Student: A proline at the start of a helix, with an isoleucine beside it, marks this site on a toxin from an Acidobacteriota bacterium.

The target is: MNVKGKLLTFVEVPIFVKRIEELGGLDLLTAIEDELIENPERGALIKGTNGARKARIADPRKRGGKSGGLRYIYTYFVAYDRIYLLYLYGKGEQSELTATQKKQLGEVIKEAKEMLRNKHKIKGD

The starting nanobody is: QVQLVESGGGLVQAGGSLRLSCAASGRTSSLNGMGWFRQAPGKEREFVAAIFWFFGNTYYADSVKGRFTISRDNAKNTVYLQMNSLKPEDTAVYYCAAASKYYFYDYPYFEGDYWGQGTQVTVSS

How does it sit?

Tutor: The structures and binding effects here are all computed, and only experiments could confirm them. Numbering runs sequentially along each chain. The binder's CDR2 loop meets target Pro14, Ile15 and the helix bearing Gln104, while CDR3 reaches target Val13, Val108 and Met115.

Student: I only have budget for variants that improve binding. Does Asn32Phe with Phe54Leu and Pro108Arg qualify?

Tutor: It qualifies; predicted binding goes up, making this the parent. In CDR1, Asn32 hardly reaches the target, whereas Phe32 lies against target Glu107 and Val108, plausibly burying more surface. Leu54 gives up target Ile15 and Val108 but gains a backbone hydrogen bond to Gln101. Arg108 loses the proline's contact with target Pro14. The substitutions share the credit.

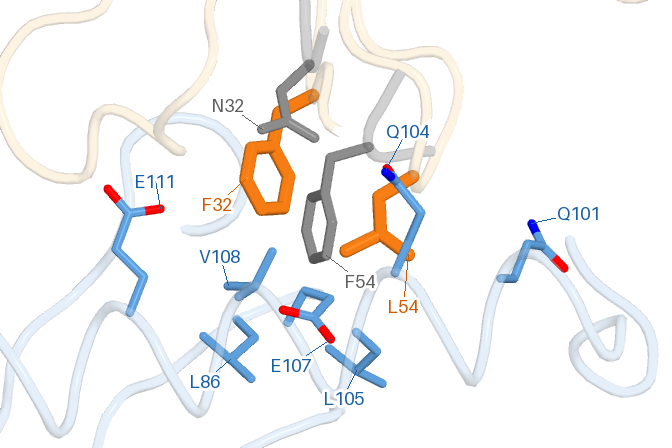
Phe54Leu and Asn32Phe near target Gln101, Glu107 and Val108, with old side chains gray, new ones orange and target residues blue. Here and below, any dashes link polar atoms that lie close in one sampled model; only those that persist from model to model count as bonds in the text.

Student: Is Leu54Ile with Tyr107Trp an upgrade or a downgrade?

Tutor: A predicted downgrade. In the parent, Leu54 rests on target Gln101, Gln104 and Leu105, and binder Tyr107 on Pro14. Branching nearer the backbone or a larger ring might fit poorly, but the variant has no reliable pose to show which.

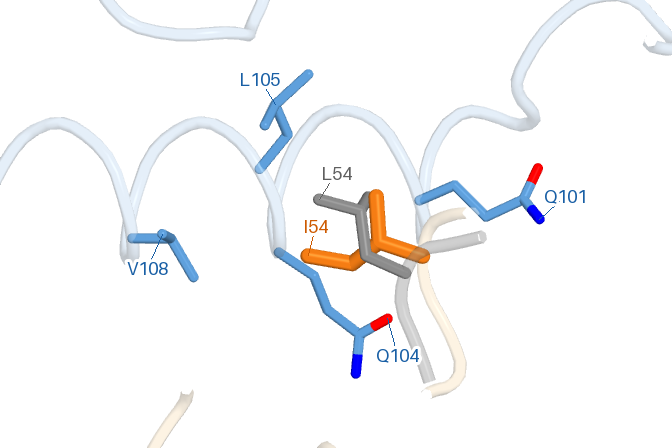
Leu54Ile beside target Gln101, Gln104 and Leu105.

Student: Is Tyr102Asn with Tyr105Leu worse at binding than the parent?

Tutor: No, it is predicted to be better, and becomes the parent. Both lie in CDR3. Asn102 only grazes target Val108, where the tyrosine packs. Binder Leu105, however, exchanges contact with target Met115 for Tyr84, Val108, Glu111 and Ala112. A compact hydrophobic side chain may settle better between strand and helix.

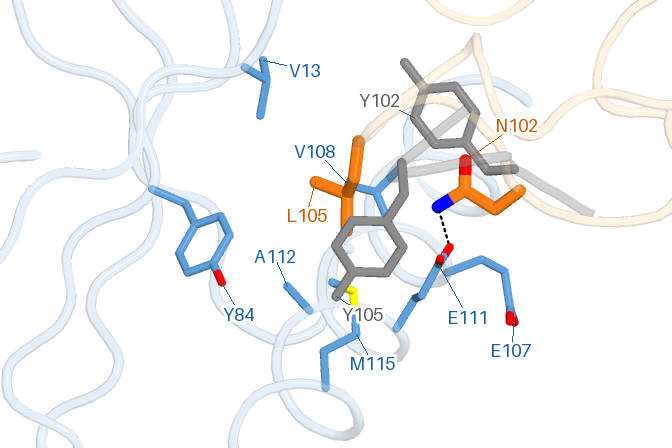
Tyr105Leu and Tyr102Asn near target Tyr84, Val108 and Ala112, with the old binder overlaid on the new pose.

Student: Do Phe32His, Leu54Ser and Asn57Val improve complementarity at the interface?

Tutor: No, predicted binding worsens sharply, with no dependable pose. The parent's Phe32 covers target Gln104 and Glu107, Leu54 meets target Leu105, and Asn57 touches Ile15. Making the first two more polar could weaken that packing, though valine may also contribute.

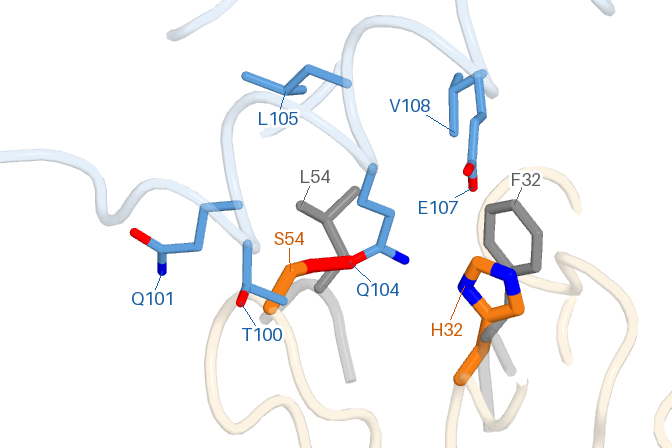
Leu54Ser and Phe32His near target Gln104, Leu105 and Glu107.

Student: Does Leu54Asn with Tyr59Phe show enhanced affinity over the parent?

Tutor: No, computed affinity is greatly diminished. Asn54 gains a hydrogen bond to target Gln104 but leaves target Leu105. Phe59 rests on target Pro14, which the tyrosine only brushes. Perhaps the new bond cannot repay the lost hydrophobic contact.

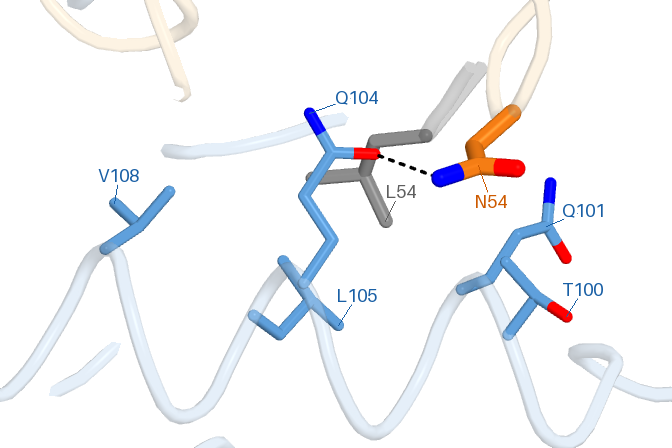
Leu54Asn beside target Gln101, Gln104 and Leu105.

Student: Rate Phe52Tyr with Asn57Ala and Tyr103Ser as a modification.

Tutor: Highly beneficial, the predictions say, so this is the new parent. Phe52 has no steady contact, while Tyr52 lies on target Pro14 and Ile15. Ala57 keeps the asparagine's contact with Ile15, and binder position 103 makes no lasting contact either way. The pose shifts, bringing Leu54 onto target Ile15 and away from Gln101. Better coverage of this nonpolar patch may explain the combined gain.

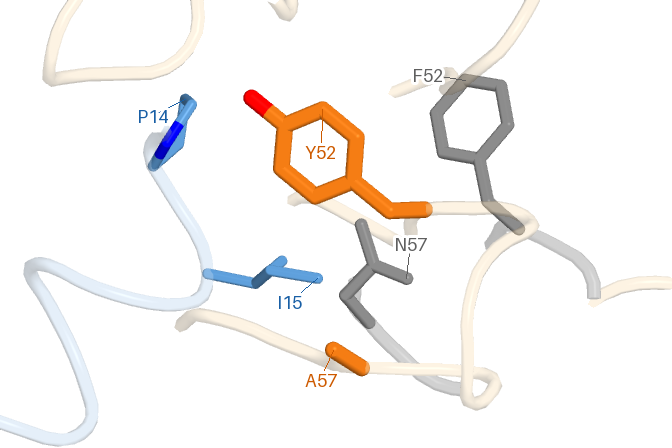
Phe52Tyr and Asn57Ala beside target Pro14 and Ile15.

Student: On my budget, does Phe55Pro with Tyr109Ile qualify as an improvement?

Tutor: It doesn't; predicted binding drops steeply. Binder Phe55 nestles among target Ile73, Tyr87, Gln94, Leu97 and Gln101. Proline hydrogen-bonds through its backbone to Tyr87 and touches Glu93, but seems too short to fill that pocket. Binder Ile109 loses the tyrosine's contact with target Val17, and the pose shifts, taking Tyr52 off Pro14 and Ile15.

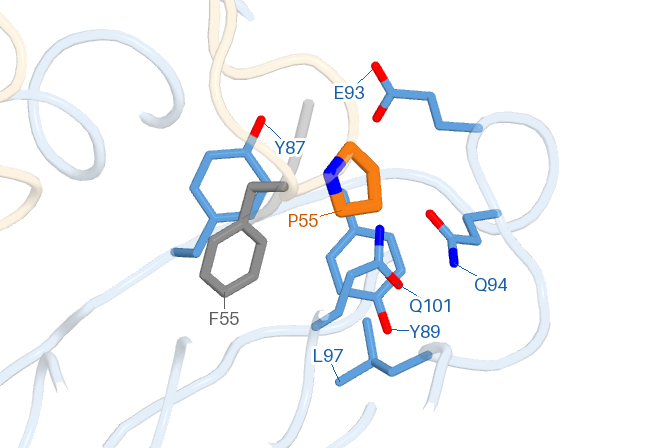
Phe55Pro near target Tyr87, Glu93 and Leu97, with the old binder overlaid on the new pose.

Student: Is Leu54Ser with Ala57Val a step up or down?

Tutor: A long step down in the predictions, with no trustworthy pose. The parent's Leu54 and Ala57 both touch target Ile15. Serine offers little hydrophobic surface and valine may crowd the spot, but these two only appear together, so their effects cannot be separated.

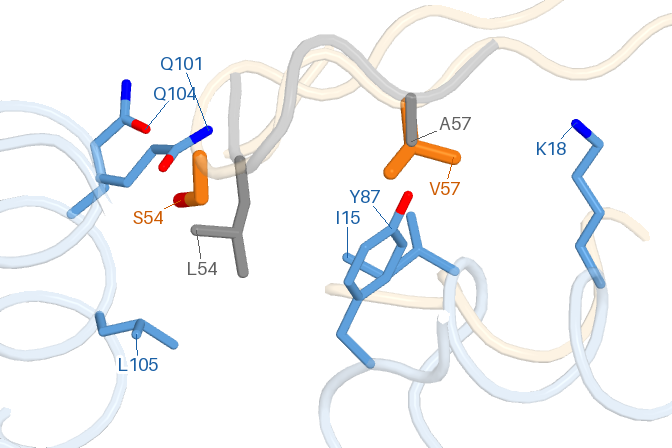
Leu54Ser and Ala57Val near target Ile15 and Leu105, with the variant overlaid on the parent's pose.

Student: Is the variant with Phe32Leu, Thr58Tyr and Leu105Phe worse than the parent?

Tutor: Yes, far worse as modelled. Leu32 loses target Val108 and barely reaches Gln104. Tyr58 rests on target Lys18, which threonine only skims. Binder Phe105 gains target Val13, Leu86 and Val108 but leaves Glu111 and Met115. The pose shifts and binder Tyr52 and Leu54 come off Ile15, so the added bulk may cost more than it gains.

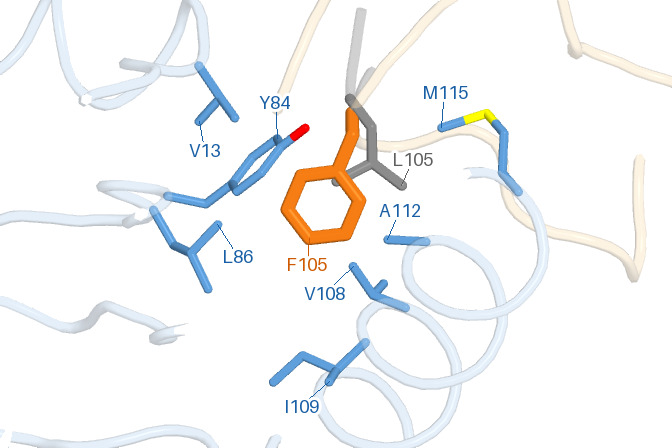
Leu105Phe among target Val13, Tyr84, Leu86 and Ala112.

Student: Does Tyr52Asp with Leu54Ile improve the fit?

Tutor: No, modelled binding worsens greatly. Asp52 keeps target Ile15 but loses Pro14, putting a charge beside a nonpolar patch, which is probably costly. Ile54 gains a backbone hydrogen bond to target Gln101 yet leaves Ile15, as does binder Ala57.

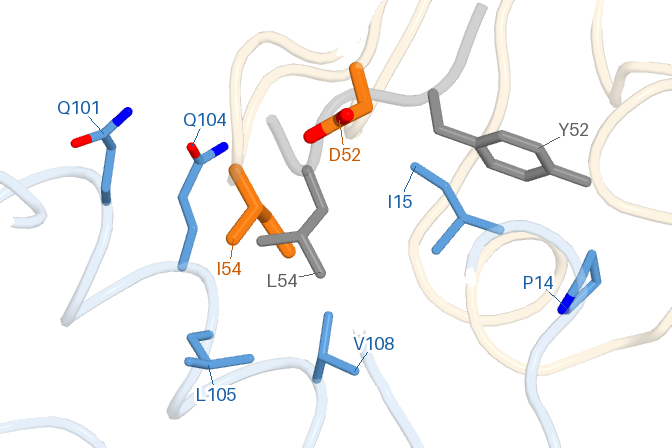
Leu54Ile and Tyr52Asp near target Pro14, Ile15 and Leu105.

Student: Is affinity enhanced by Phe104Leu with Leu105Gly?

Tutor: No, predicted affinity falls a long way. Binder Phe104 spans target Val13, Pro14, Ile15 and Val108, whereas leucine reaches only Val13 and Tyr84. Glycine has no side chain to replace binder Leu105 against target Tyr84, Ala112 and Met115. Together they appear to strip away CDR3's hydrophobic anchor.

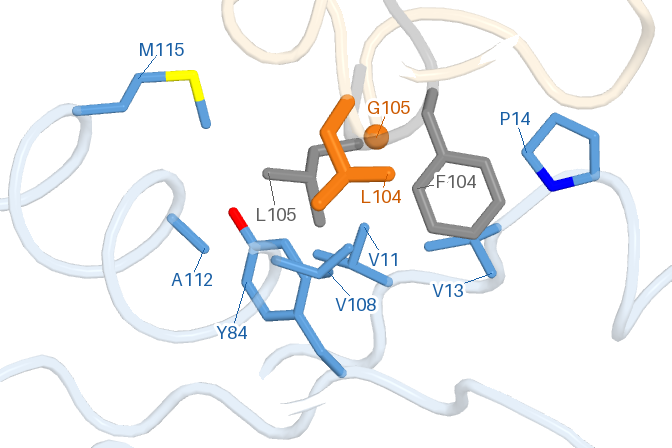
Phe104Leu and Leu105Gly near target Val13, Tyr84 and Met115.

Student: How would you rate Trp53Ser with Tyr59Trp and Asn102Ile?

Tutor: Harmful, most likely, going by the predictions. Ser53 gains a backbone hydrogen bond to target Gln104, and Ile102 keeps the asparagine's contact with Met115. The parent's Tyr59 packs against target Pro14, Ile15 and Lys18 and hydrogen-bonds to the backbone there. Trp59 retains only Lys18, perhaps being too large to sit close.

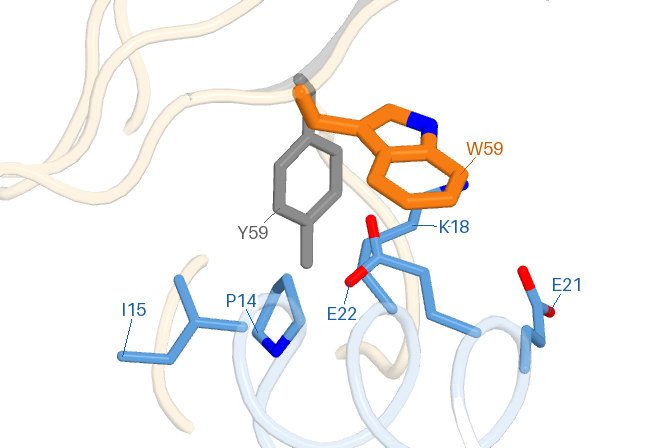
Tyr59Trp beside target Pro14, Ile15 and Lys18.

Student: Does Phe55Gln with Arg108Glu earn a place in my budget?

Tutor: It doesn't; predicted binding falls heavily, and no pose is convincing. Glutamine puts a polar group in place of the ring that meets target Ile73 and Leu97. In this parent, binder Arg108 forms a salt bridge with target Glu12, which a glutamate would be expected to repel. Either could hurt.

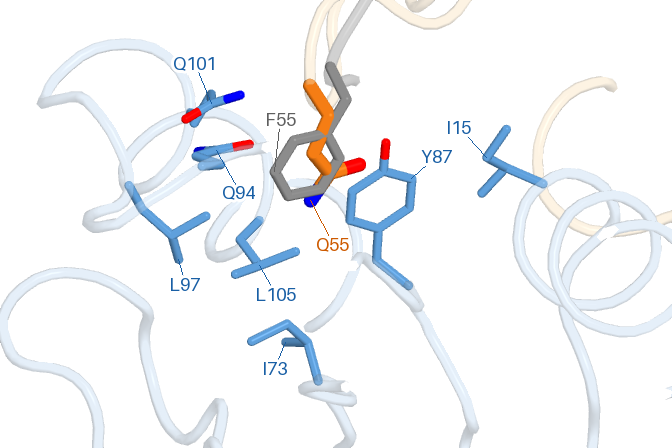
Phe55Gln among target Ile73, Tyr87 and Leu97.

Student: Is Tyr52Trp with Arg108Gly an upgrade or a downgrade?

Tutor: A large predicted downgrade. Trp52 still covers target Pro14 and Ile15, though binder Leu54 loses Ile15. Gly108 gives up the salt bridge to target Glu12 and scarcely reaches Val17. That loss is a plausible cause, but the larger ring may also disturb its neighbours.

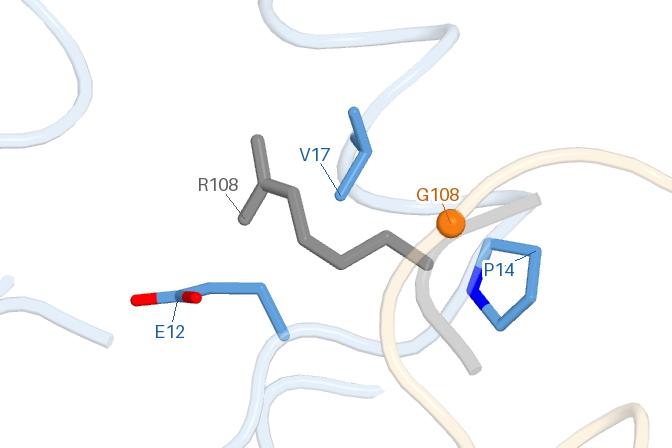
Arg108Gly near target Glu12, Pro14 and Val17.

Student: Does Phe55Trp with Tyr59His bind worse than the parent?

Tutor: Yes, much worse in the prediction. Trp55 keeps target Ile73 and Tyr87 but trades Gln94, Leu97 and Gln101 for Leu86 and Leu105. His59 lacks the tyrosine's hydrogen bonding and only brushes target Pro14, which binder Tyr52 and Phe104 both lose. The bigger ring may unseat the loop, though this pair alone cannot show that.

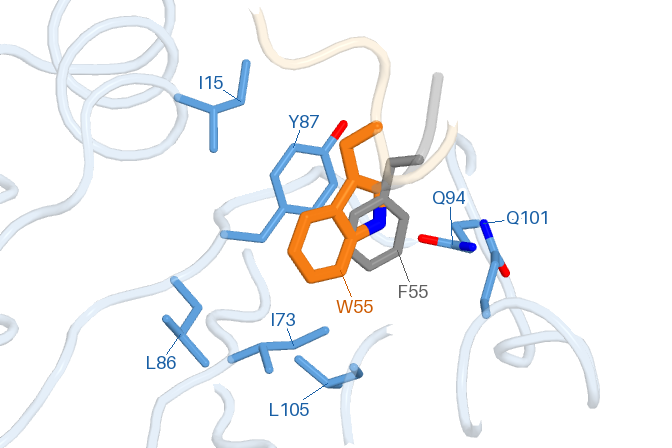
Phe55Trp among target Ile73, Leu86, Tyr87 and Leu105.

Student: Does Thr58Gln with Asn102Trp improve complementarity?

Tutor: No, predicted binding worsens considerably. Gln58, like threonine, hardly meets target Lys18. Trp102 keeps target Met115 and adds Val108 and Glu111, but the pose shifts, pulling binder Tyr52 off Pro14 and Ile15, and Leu54 off Ile15. Extra contact on one side seems to cost packing on the other.

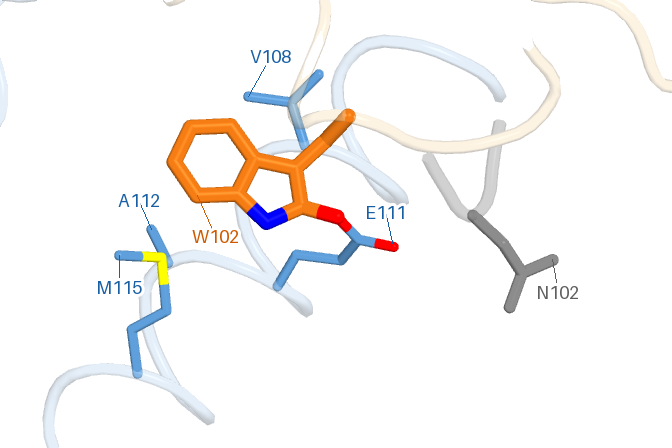
Asn102Trp near target Val108, Glu111 and Met115, with the old binder overlaid on the new pose.

Student: Does Tyr59His with the binder's Glu111Lys show enhanced affinity?

Tutor: Yes, predicted affinity is enhanced, and both substitutions are kept. His59 packs against target Pro14, Ile15 and Lys18, though without the tyrosine's hydrogen bonding. Binder position 111 has no steady contact before or after, so the contacts do not explain the gain. Histidine's tolerance here does point toward Trp55 as the trouble in the earlier pairing.

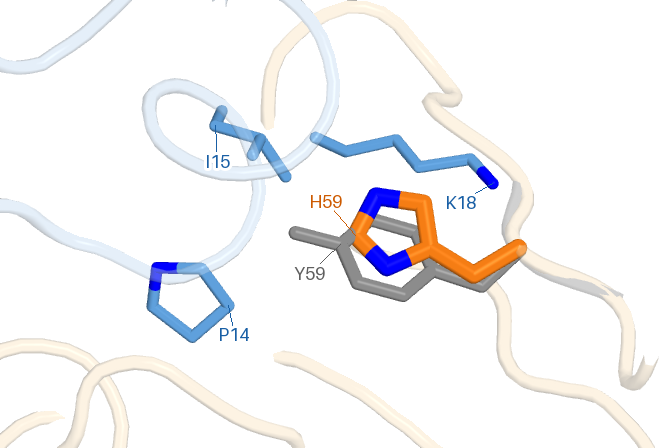
Tyr59His beside target Pro14, Ile15 and Lys18.

Student: Which design comes out best overall?

Tutor: That last variant, predicted to bind far better than the starting nanobody, with a confidently modelled interface.

Its sequence is: QVQLVESGGGLVQAGGSLRLSCAASGRTSSLFGMGWFRQAPGKEREFVAAIYWLFGATHYADSVKGRFTISRDNAKNTVYLQMNSLKPEDTAVYYCAAASKNSFLDYRYFKGDYWGQGTQVTVSS

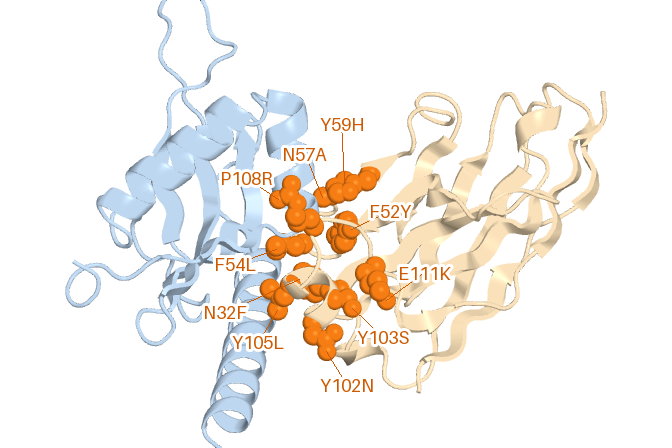
The final complex, with the target pale blue, the binder pale orange and side chains that differ from the start as orange spheres.

Student: What does this target want from a binder?

Tutor: The predictions favor close, largely hydrophobic packing around target Pro14 and Ile15, supplied by binder Tyr52, Leu54, a small Ala57 and a modest ring such as His59. They favor phenylalanine at binder 55 for the pocket of target Ile73, Tyr87 and Leu97, and at 32 against target Gln104 and Val108. In CDR3, binder Phe104 bridges target Val13 and Val108, Leu105 fits between Tyr84 and Met115, and Arg108 pairs with Glu12.

They disfavor polar or shortened replacements at the hydrophobic anchors, losing that arginine, and bulk that draws the binder off Pro14 and Ile15, even when it adds contacts elsewhere. Since the substitutions come in groups, each single preference remains an inference.